# Minibinder swaps against an IrrE N-terminal-like domain

The target was an IrrE N-terminal-like domain-containing protein from Bacillales.

Target sequence: MKYYPTELEKWVERLYINMAVHSANDIDEYIICNHLNIHFFKRPLPSFCYETSRFKSITVDIRLSPKKQREVFFHELAHLLRHAGWQLKGMPPAFRQLQEWDAKRFVEYAALPYHMIKSIDFTQHNLIPSMVNTFKVTPELCERRLTRIYEKSEVYCY

Starting binder: QSNLEKFSKEELEEILEEIREDYDEVVEELEESSGEEAAELEEIKEQFEAIIAAFEFVIEEKERKA

This is the structural model for those sequences.
Amino acid sequence: MKYYPTELEKWVERLYINMAVHSANDIDEYIICNHLNIHFFKRPLPSFCYETSRFKSITVDIRLSPKKQREVFFHELAHLLRHAGWQLKGMPPAFRQLQEWDAKRFVEYAALPYHMIKSIDFTQHNLIPSMVNTFKVTPELCERRLTRIYEKSEVYCY
Amino acid sequence: QSNLEKFSKEELEEILEEIREDYDEVVEELEESSGEEAAELEEIKEQFEAIIAAFEFVIEEKERKA
Repeated sequence: MKYYPTELEKWVERLYINMAVHSANDIDEYIICNHLNIHFFKRPLPSFCYETSRFKSITVDIRLSPKKQREVFFHELAHLLRHAGWQLKGMPPAFRQLQEWDAKRFVEYAALPYHMIKSIDFTQHNLIPSMVNTFKVTPELCERRLTRIYEKSEVYCY
Repeated sequence: QSNLEKFSKEELEEILEEIREDYDEVVEELEESSGEEAAELEEIKEQFEAIIAAFEFVIEEKERKA
């Protein structure tokens, strides 16, 4: 199977390489936040991100499973890195939906990065369980990632 | 250790003023809202209160050590 990265996947790869995130074991929310000057909190509150001129924060809901905590971390990170400004209510619904679609895509690519998955044997029997154990994310996220990869792969019969 | 300790007391106070302005906006919007919208704003308000408490704690620690 041939698989080529999208522009967002290339963007995530460059971000990770600049932080020395080369393999799944290098993915660490605390290290990522420290590199990006983001203050990372875990609280029994719904996940949240906030930014001012000199302060950025992500709060992850500690009541979630560890795999879900990782996924919501990347969701909030997407908003800080790609969606400017404090977002109080009043934003047009269509624009808000575009931001949530972008965040959903970013979660897939940041939790399962191209430079780490491009060499995986996609035909292996235990592909999903292997991805779950390696990247510490849910099977559902792995399935969404793979579906997108299969949709973009070139499959031609001549 | 708190990442906030890397700021000076003066920097924390300046940032906290920005945070309080956004907090006041949330409180004002909450007063004009109801139902599901009010519940969402209440959660956001709690997040701001947690952040403000963290800033106030570090500012007070720096004052004690000065």

All structures and binding effects here are model predictions, and experiments might show something different.

## Around target Y50 and P46

The binder with I19L and D22W was predicted to underperform the starting design by a wide margin. On its first helix, I19 had rested against target Y50 and F55, while D22 had hydrogen-bonded to Y50 and touched W86. The candidate could not be placed reliably on the target. Tryptophan may have been too bulky to replace a small polar partner of Y50, but the swaps were not separated.

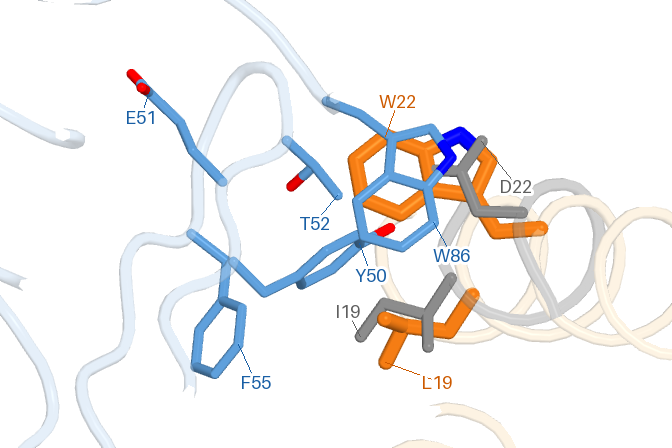
D22W and I19L overlaid on the earlier pose near target Y50, F55 and W86, with old side chains gray, new ones orange and target residues blue. Dashes in these pictures mark polar contacts in a single prediction; the text goes by what most predictions agree on, which may be fewer bonds.

With I19W and Q47M, the modelled binder held the target far less firmly than the starting design. Q47, on the second helix, had lain against target L45, F48 and T59 and hydrogen-bonded to the P46 backbone. Methionine cannot donate that bond, and tryptophan needs much more room than I19 did. Either could have mattered, and no dependable pose emerged.

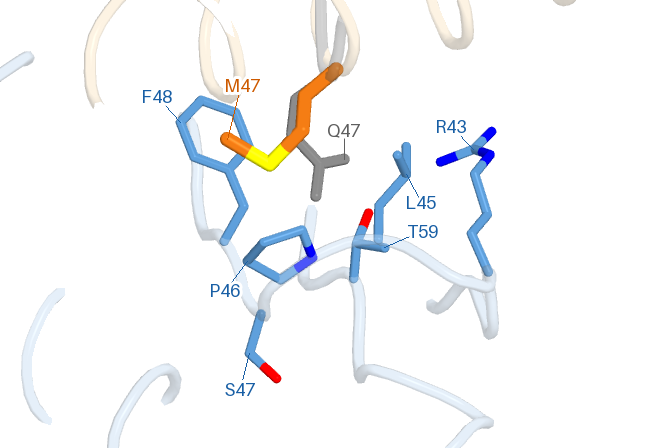
Q47M overlaid on the earlier pose near target L45, P46, F48 and T59.

Once the binder acquired Q47H alone, the predicted complex was more stable, and this candidate became the current lead. Histidine kept glutamine's contacts, including the bond to the target P46 backbone, while binder E18 lost some contact with target T52. The contacts did not explain the gain, though a flat, polar ring may have fitted better between target L45 and F48.

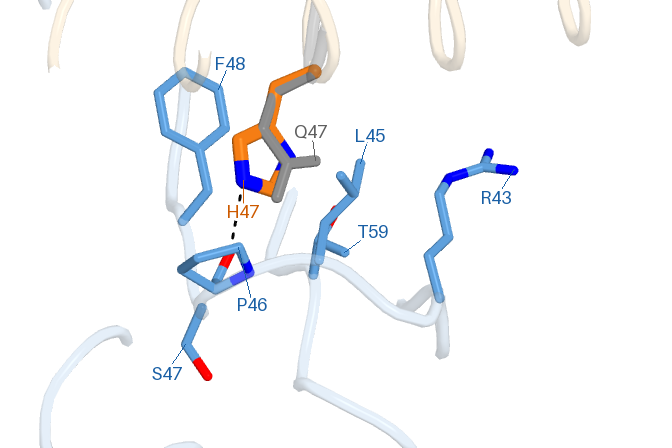
Q47H beside target L45, P46, F48 and T59.

## Along the target's strands and adjoining loops

Candidate K6R was predicted to preserve affinity and was not kept. Neither lysine nor arginine at this spot in the binder's N-terminal loop made lasting contact with the target.

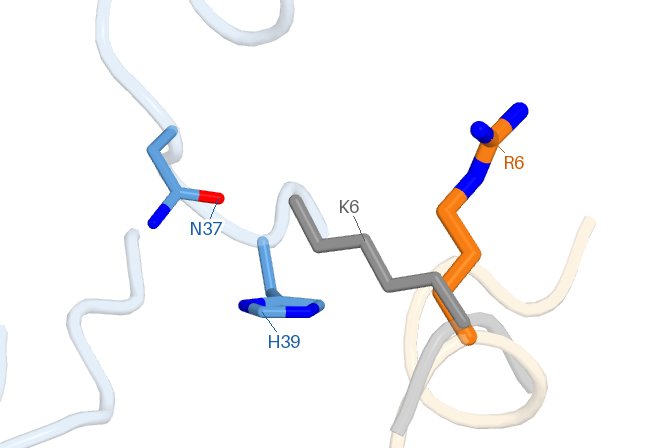
K6R near target N37 and H39.

What N3G, E40R and I51H together did to predicted binding was strengthen it, and all three were carried forward. On the second helix, I51 had touched only target F55 in the current lead. H51 kept that contact, added F41 and hydrogen-bonded to R43 and S57, so its ring seemed suited to a site mixing aromatic and polar groups. R40 bonded to the target L88 backbone, where E40 had made no steady contact. G3, like N3, only grazed target H39, but neighbouring S2 gained contacts with H39 and F41. No single swap could be credited.

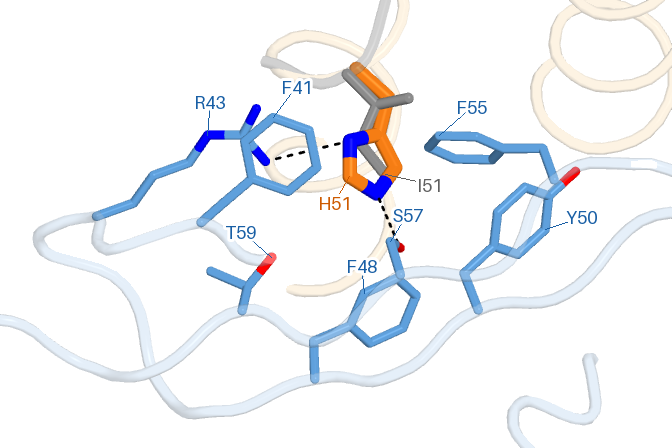
I51H among target F41, R43, F55 and S57.

Carrying E18H, the modelled complex appeared as stable as the current lead, which stayed in place. Histidine on the first helix still touched target T52 but gave up glutamate's hydrogen bonds to T52 and S53. Those bonds probably added little, perhaps because water competed for them.

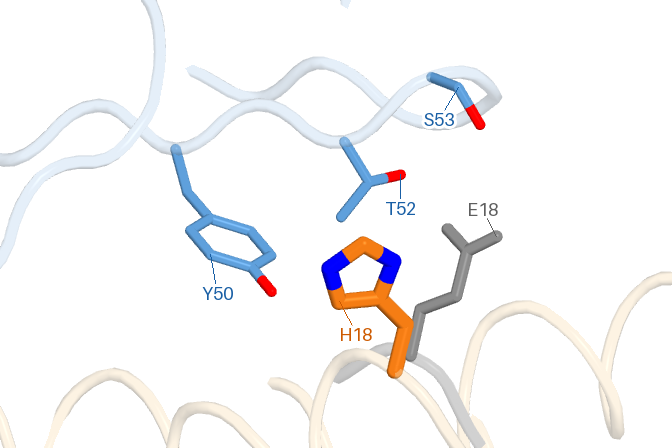
E18H beside target T52 and S53.

The binder with H47G and H51I was predicted to underperform the current lead. Glycine only brushed target L45 and F48 and lost the bond to the P46 backbone. Isoleucine lay against target F48, Y50 and F55 but lost F41 and the bonds to R43 and S57. The result suggested that one or both histidines mattered, although glycine may also have loosened the helix.

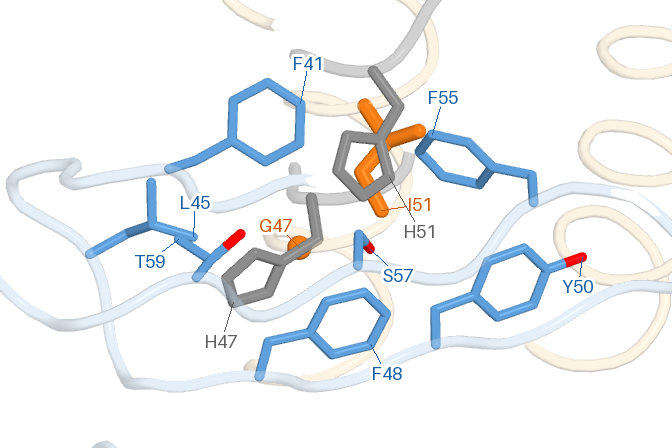
H51I and H47G near target F41, L45, F48, Y50, F55 and S57.

## From target W86 across to H39

With E29Y and I44A, the binder was expected to hold the target just as firmly, and the current lead was retained. Y29, on the first helix, still touched target L88 but lacked glutamate's salt bridge to K89. A44, on the second, reached target F48 and W86 as isoleucine had. Binder L41 gained contact with W86 as D22 lost it, and R40 bonded to the target Q87 backbone, so gains and losses may have cancelled.

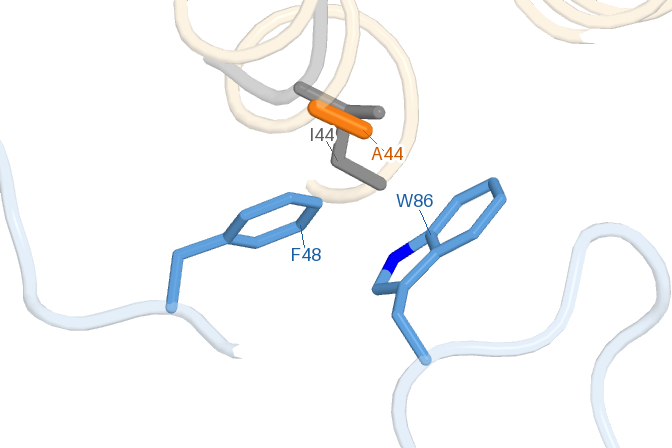
I44A beside target F48 and W86.

When the binder acquired F55Y, the computed complex was less stable. The binder's F55, on the second helix, had rested against the target's own F55. Tyrosine instead met target H39 and F41 and hydrogen-bonded to H39. Binder S2 lost its bond to H39, L4 moved from target F55 to F41, and I15 lost target R54. The new hydrogen bond apparently did not repay this rearrangement.

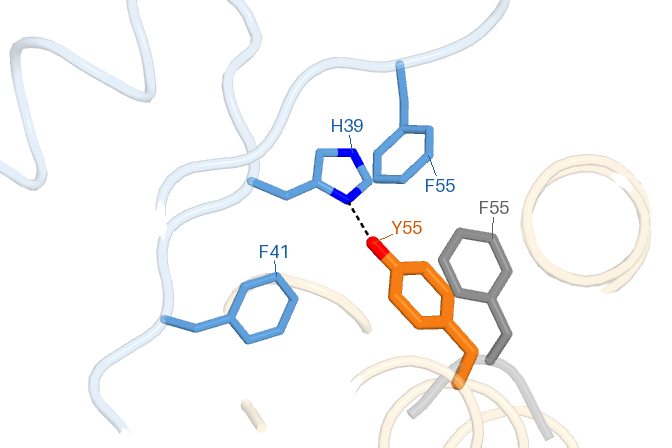
Binder F55Y among target H39, F41 and F55.

Candidate I15K with H51N was predicted to lower affinity sharply, and its position on the target was uncertain. I15, on the first helix, had lain against target R54 and F55, so lysine would have brought a positive charge near an arginine. Asparagine could still form hydrogen bonds but lacked the ring that H51 had set against target F41 and F55. Either swap could have been responsible.

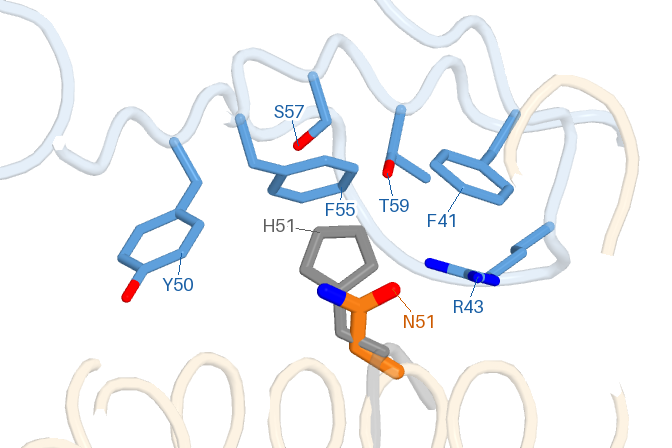
H51N overlaid on the earlier pose near target F41, R43, F55 and S57.

What I44A with F48L did to modelled binding was strengthen it, and this candidate became the current lead. A44 again kept contact with target F48 and W86. The binder's F48, on the second helix, had touched target Y50 and W86; leucine touched only Y50, which binder H51 now also reached. Smaller side chains may have let the helix settle against the aromatic patch. I44A had brought no gain alongside E29Y, which pointed to F48L or the pairing, though F48L was never tried alone.

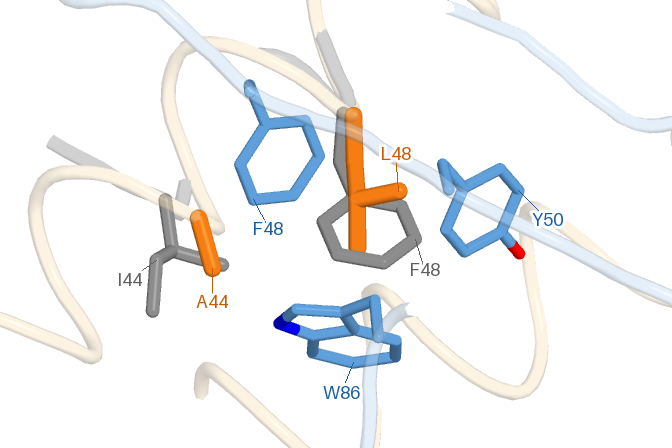
Binder I44A and F48L beside target F48, Y50 and W86.

## Target R43, R54 and the H39 edge

Carrying Q1S, A50E and F55Y, the predicted complex appeared far less stable than the current lead, with no trustworthy binding geometry. Q1 had made no steady contact, A50 had sat against target R43, and binder F55 against target F55. F55Y had already been unfavorable alone. Glutamate may also have crowded R43 despite its complementary charge, but its share was unknown.

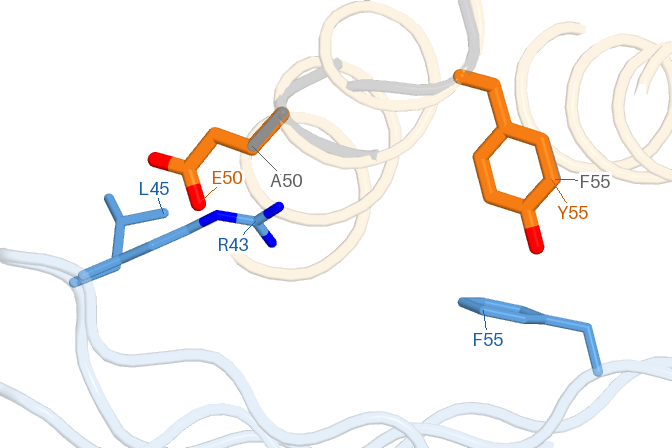
Binder A50E and F55Y overlaid on the earlier pose near target R43, L45 and F55.

The binder with F7Y and E17A was predicted to match the current lead and was set aside. Y7, in the N-terminal loop, kept phenylalanine's contact with target H39 and added a hydrogen bond to it, without evident benefit. Position 17 stayed out of steady contact.

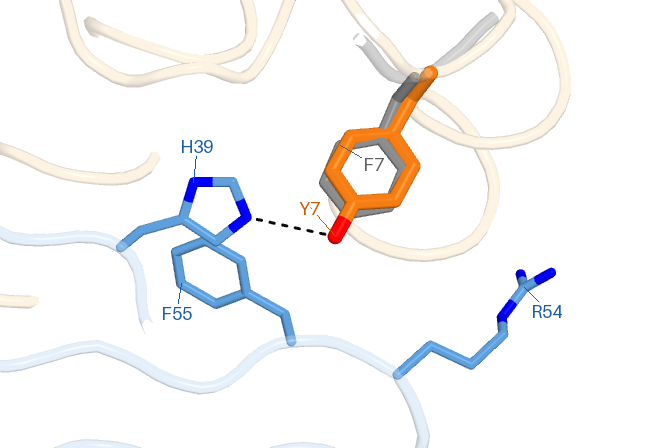
F7Y near target H39, R54 and F55.

With I15T, I19Q and E46M, the modelled binder held the target far less firmly. T15 kept target F55 but lost R54, Q19 still met Y50, and M46 touched L45 as glutamate had. Binder D22 also lost target W86. Such modest contact changes did not fully explain the drop. Replacing both isoleucines with polar residues may have weakened the first helix's hydrophobic face.

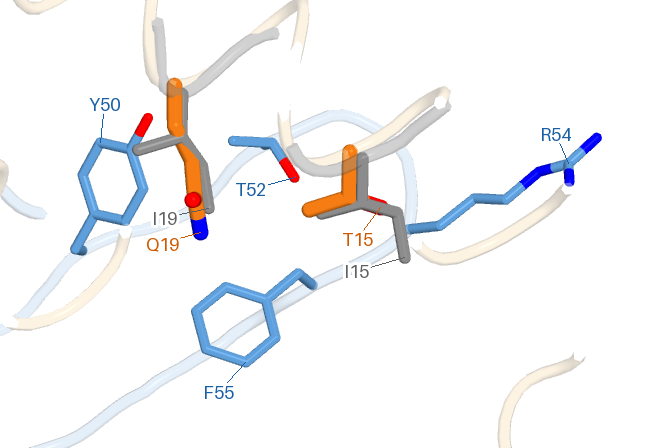
I15T and I19Q near target Y50, R54 and F55.

Given A54D, the computed complex was as stable as before, and the swap was not adopted. Alanine on the second helix had only skimmed target R43. Aspartate formed a salt bridge with it, but binder H51 lost its bond to the same arginine, so one interaction seemed to replace the other.

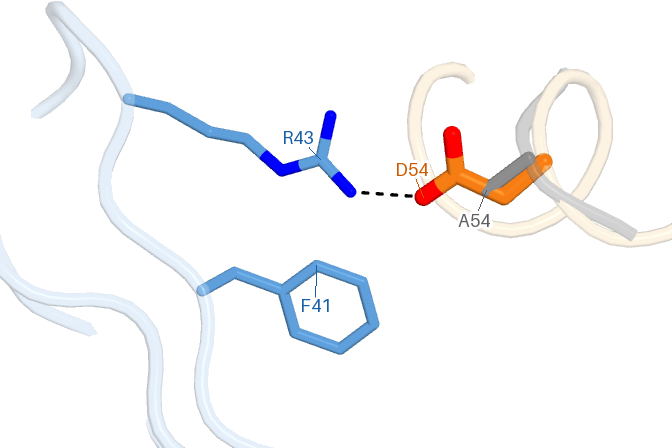
A54D beside target F41 and R43.

Candidate S2D with F7Y was predicted to preserve affinity, leaving the current lead unchanged. D2 kept serine's backbone bond to target H39 and its contact with F41, and Y7 again bonded to H39. Binder L4 lost target F55, while R40 no longer sat close to the like-charged target R96.

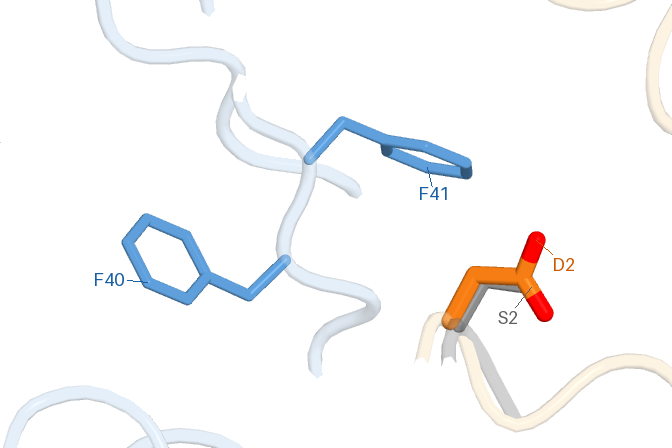
S2D near target F40 and F41.

What S2D alone did to predicted binding was leave it as it was, so it was not kept either. The contacts with target H39 and F41 persisted. The hydrogen bond came from the binder's backbone, which probably explained why either side chain served.

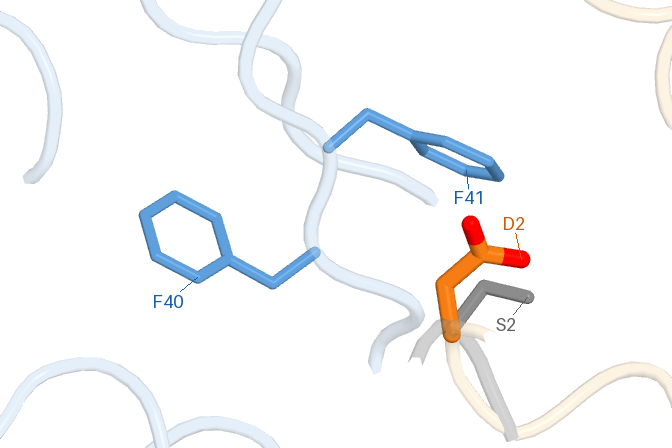
S2D, as a single swap, near target F40 and F41.

## What the target favors

The best design overall carried N3G, E40R, I44A, Q47H, F48L and I51H. It was predicted to bind far better than the starting design, with a confidently modelled interface.

Final binder: QSGLEKFSKEELEEILEEIREDYDEVVEELEESSGEEAARLEEAKEHLEAHIAAFEFVIEEKERKA

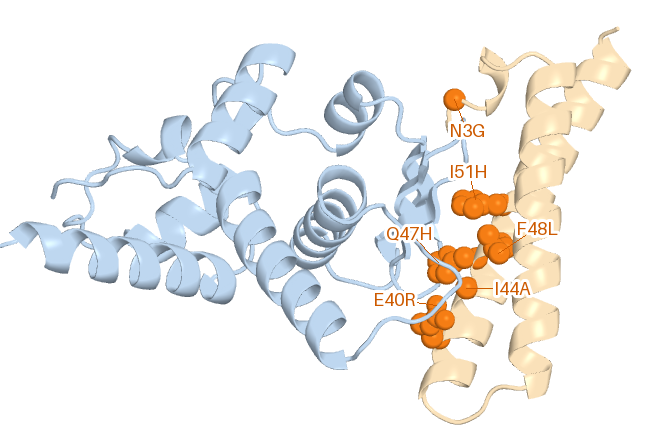
The final complex, with the target pale blue, the binder pale orange and side chains that differ from the start as orange spheres.

The predictions favored polar rings on the binder's second helix. Histidine at 47, the only gain traced to a single swap, lay against target L45 and F48 while bonding to the P46 backbone. Histidine at 51 met target F41, Y50 and F55 while bonding to R43 and S57. Within combined swaps, the predictions also favored small or medium nonpolar residues at 44 and 48, facing target F48, Y50 and W86, and arginine at 40, reaching the Q87 and L88 backbone.

They supported keeping I15 against target R54 and F55, I19 and D22 against Y50, and phenylalanine at binder 55. Every candidate that altered 15, 19 or 22 fared far worse, though always with other swaps present, so bulky or polar replacements for the isoleucines and a large ring at 22 looked risky. Tyrosine at 55 was disfavored even alone. Binder positions 2, 6, 7, 18 and 54 tolerated the swaps tried, and extra hydrogen bonds or salt bridges to target H39 or R43 brought no predicted gain by themselves.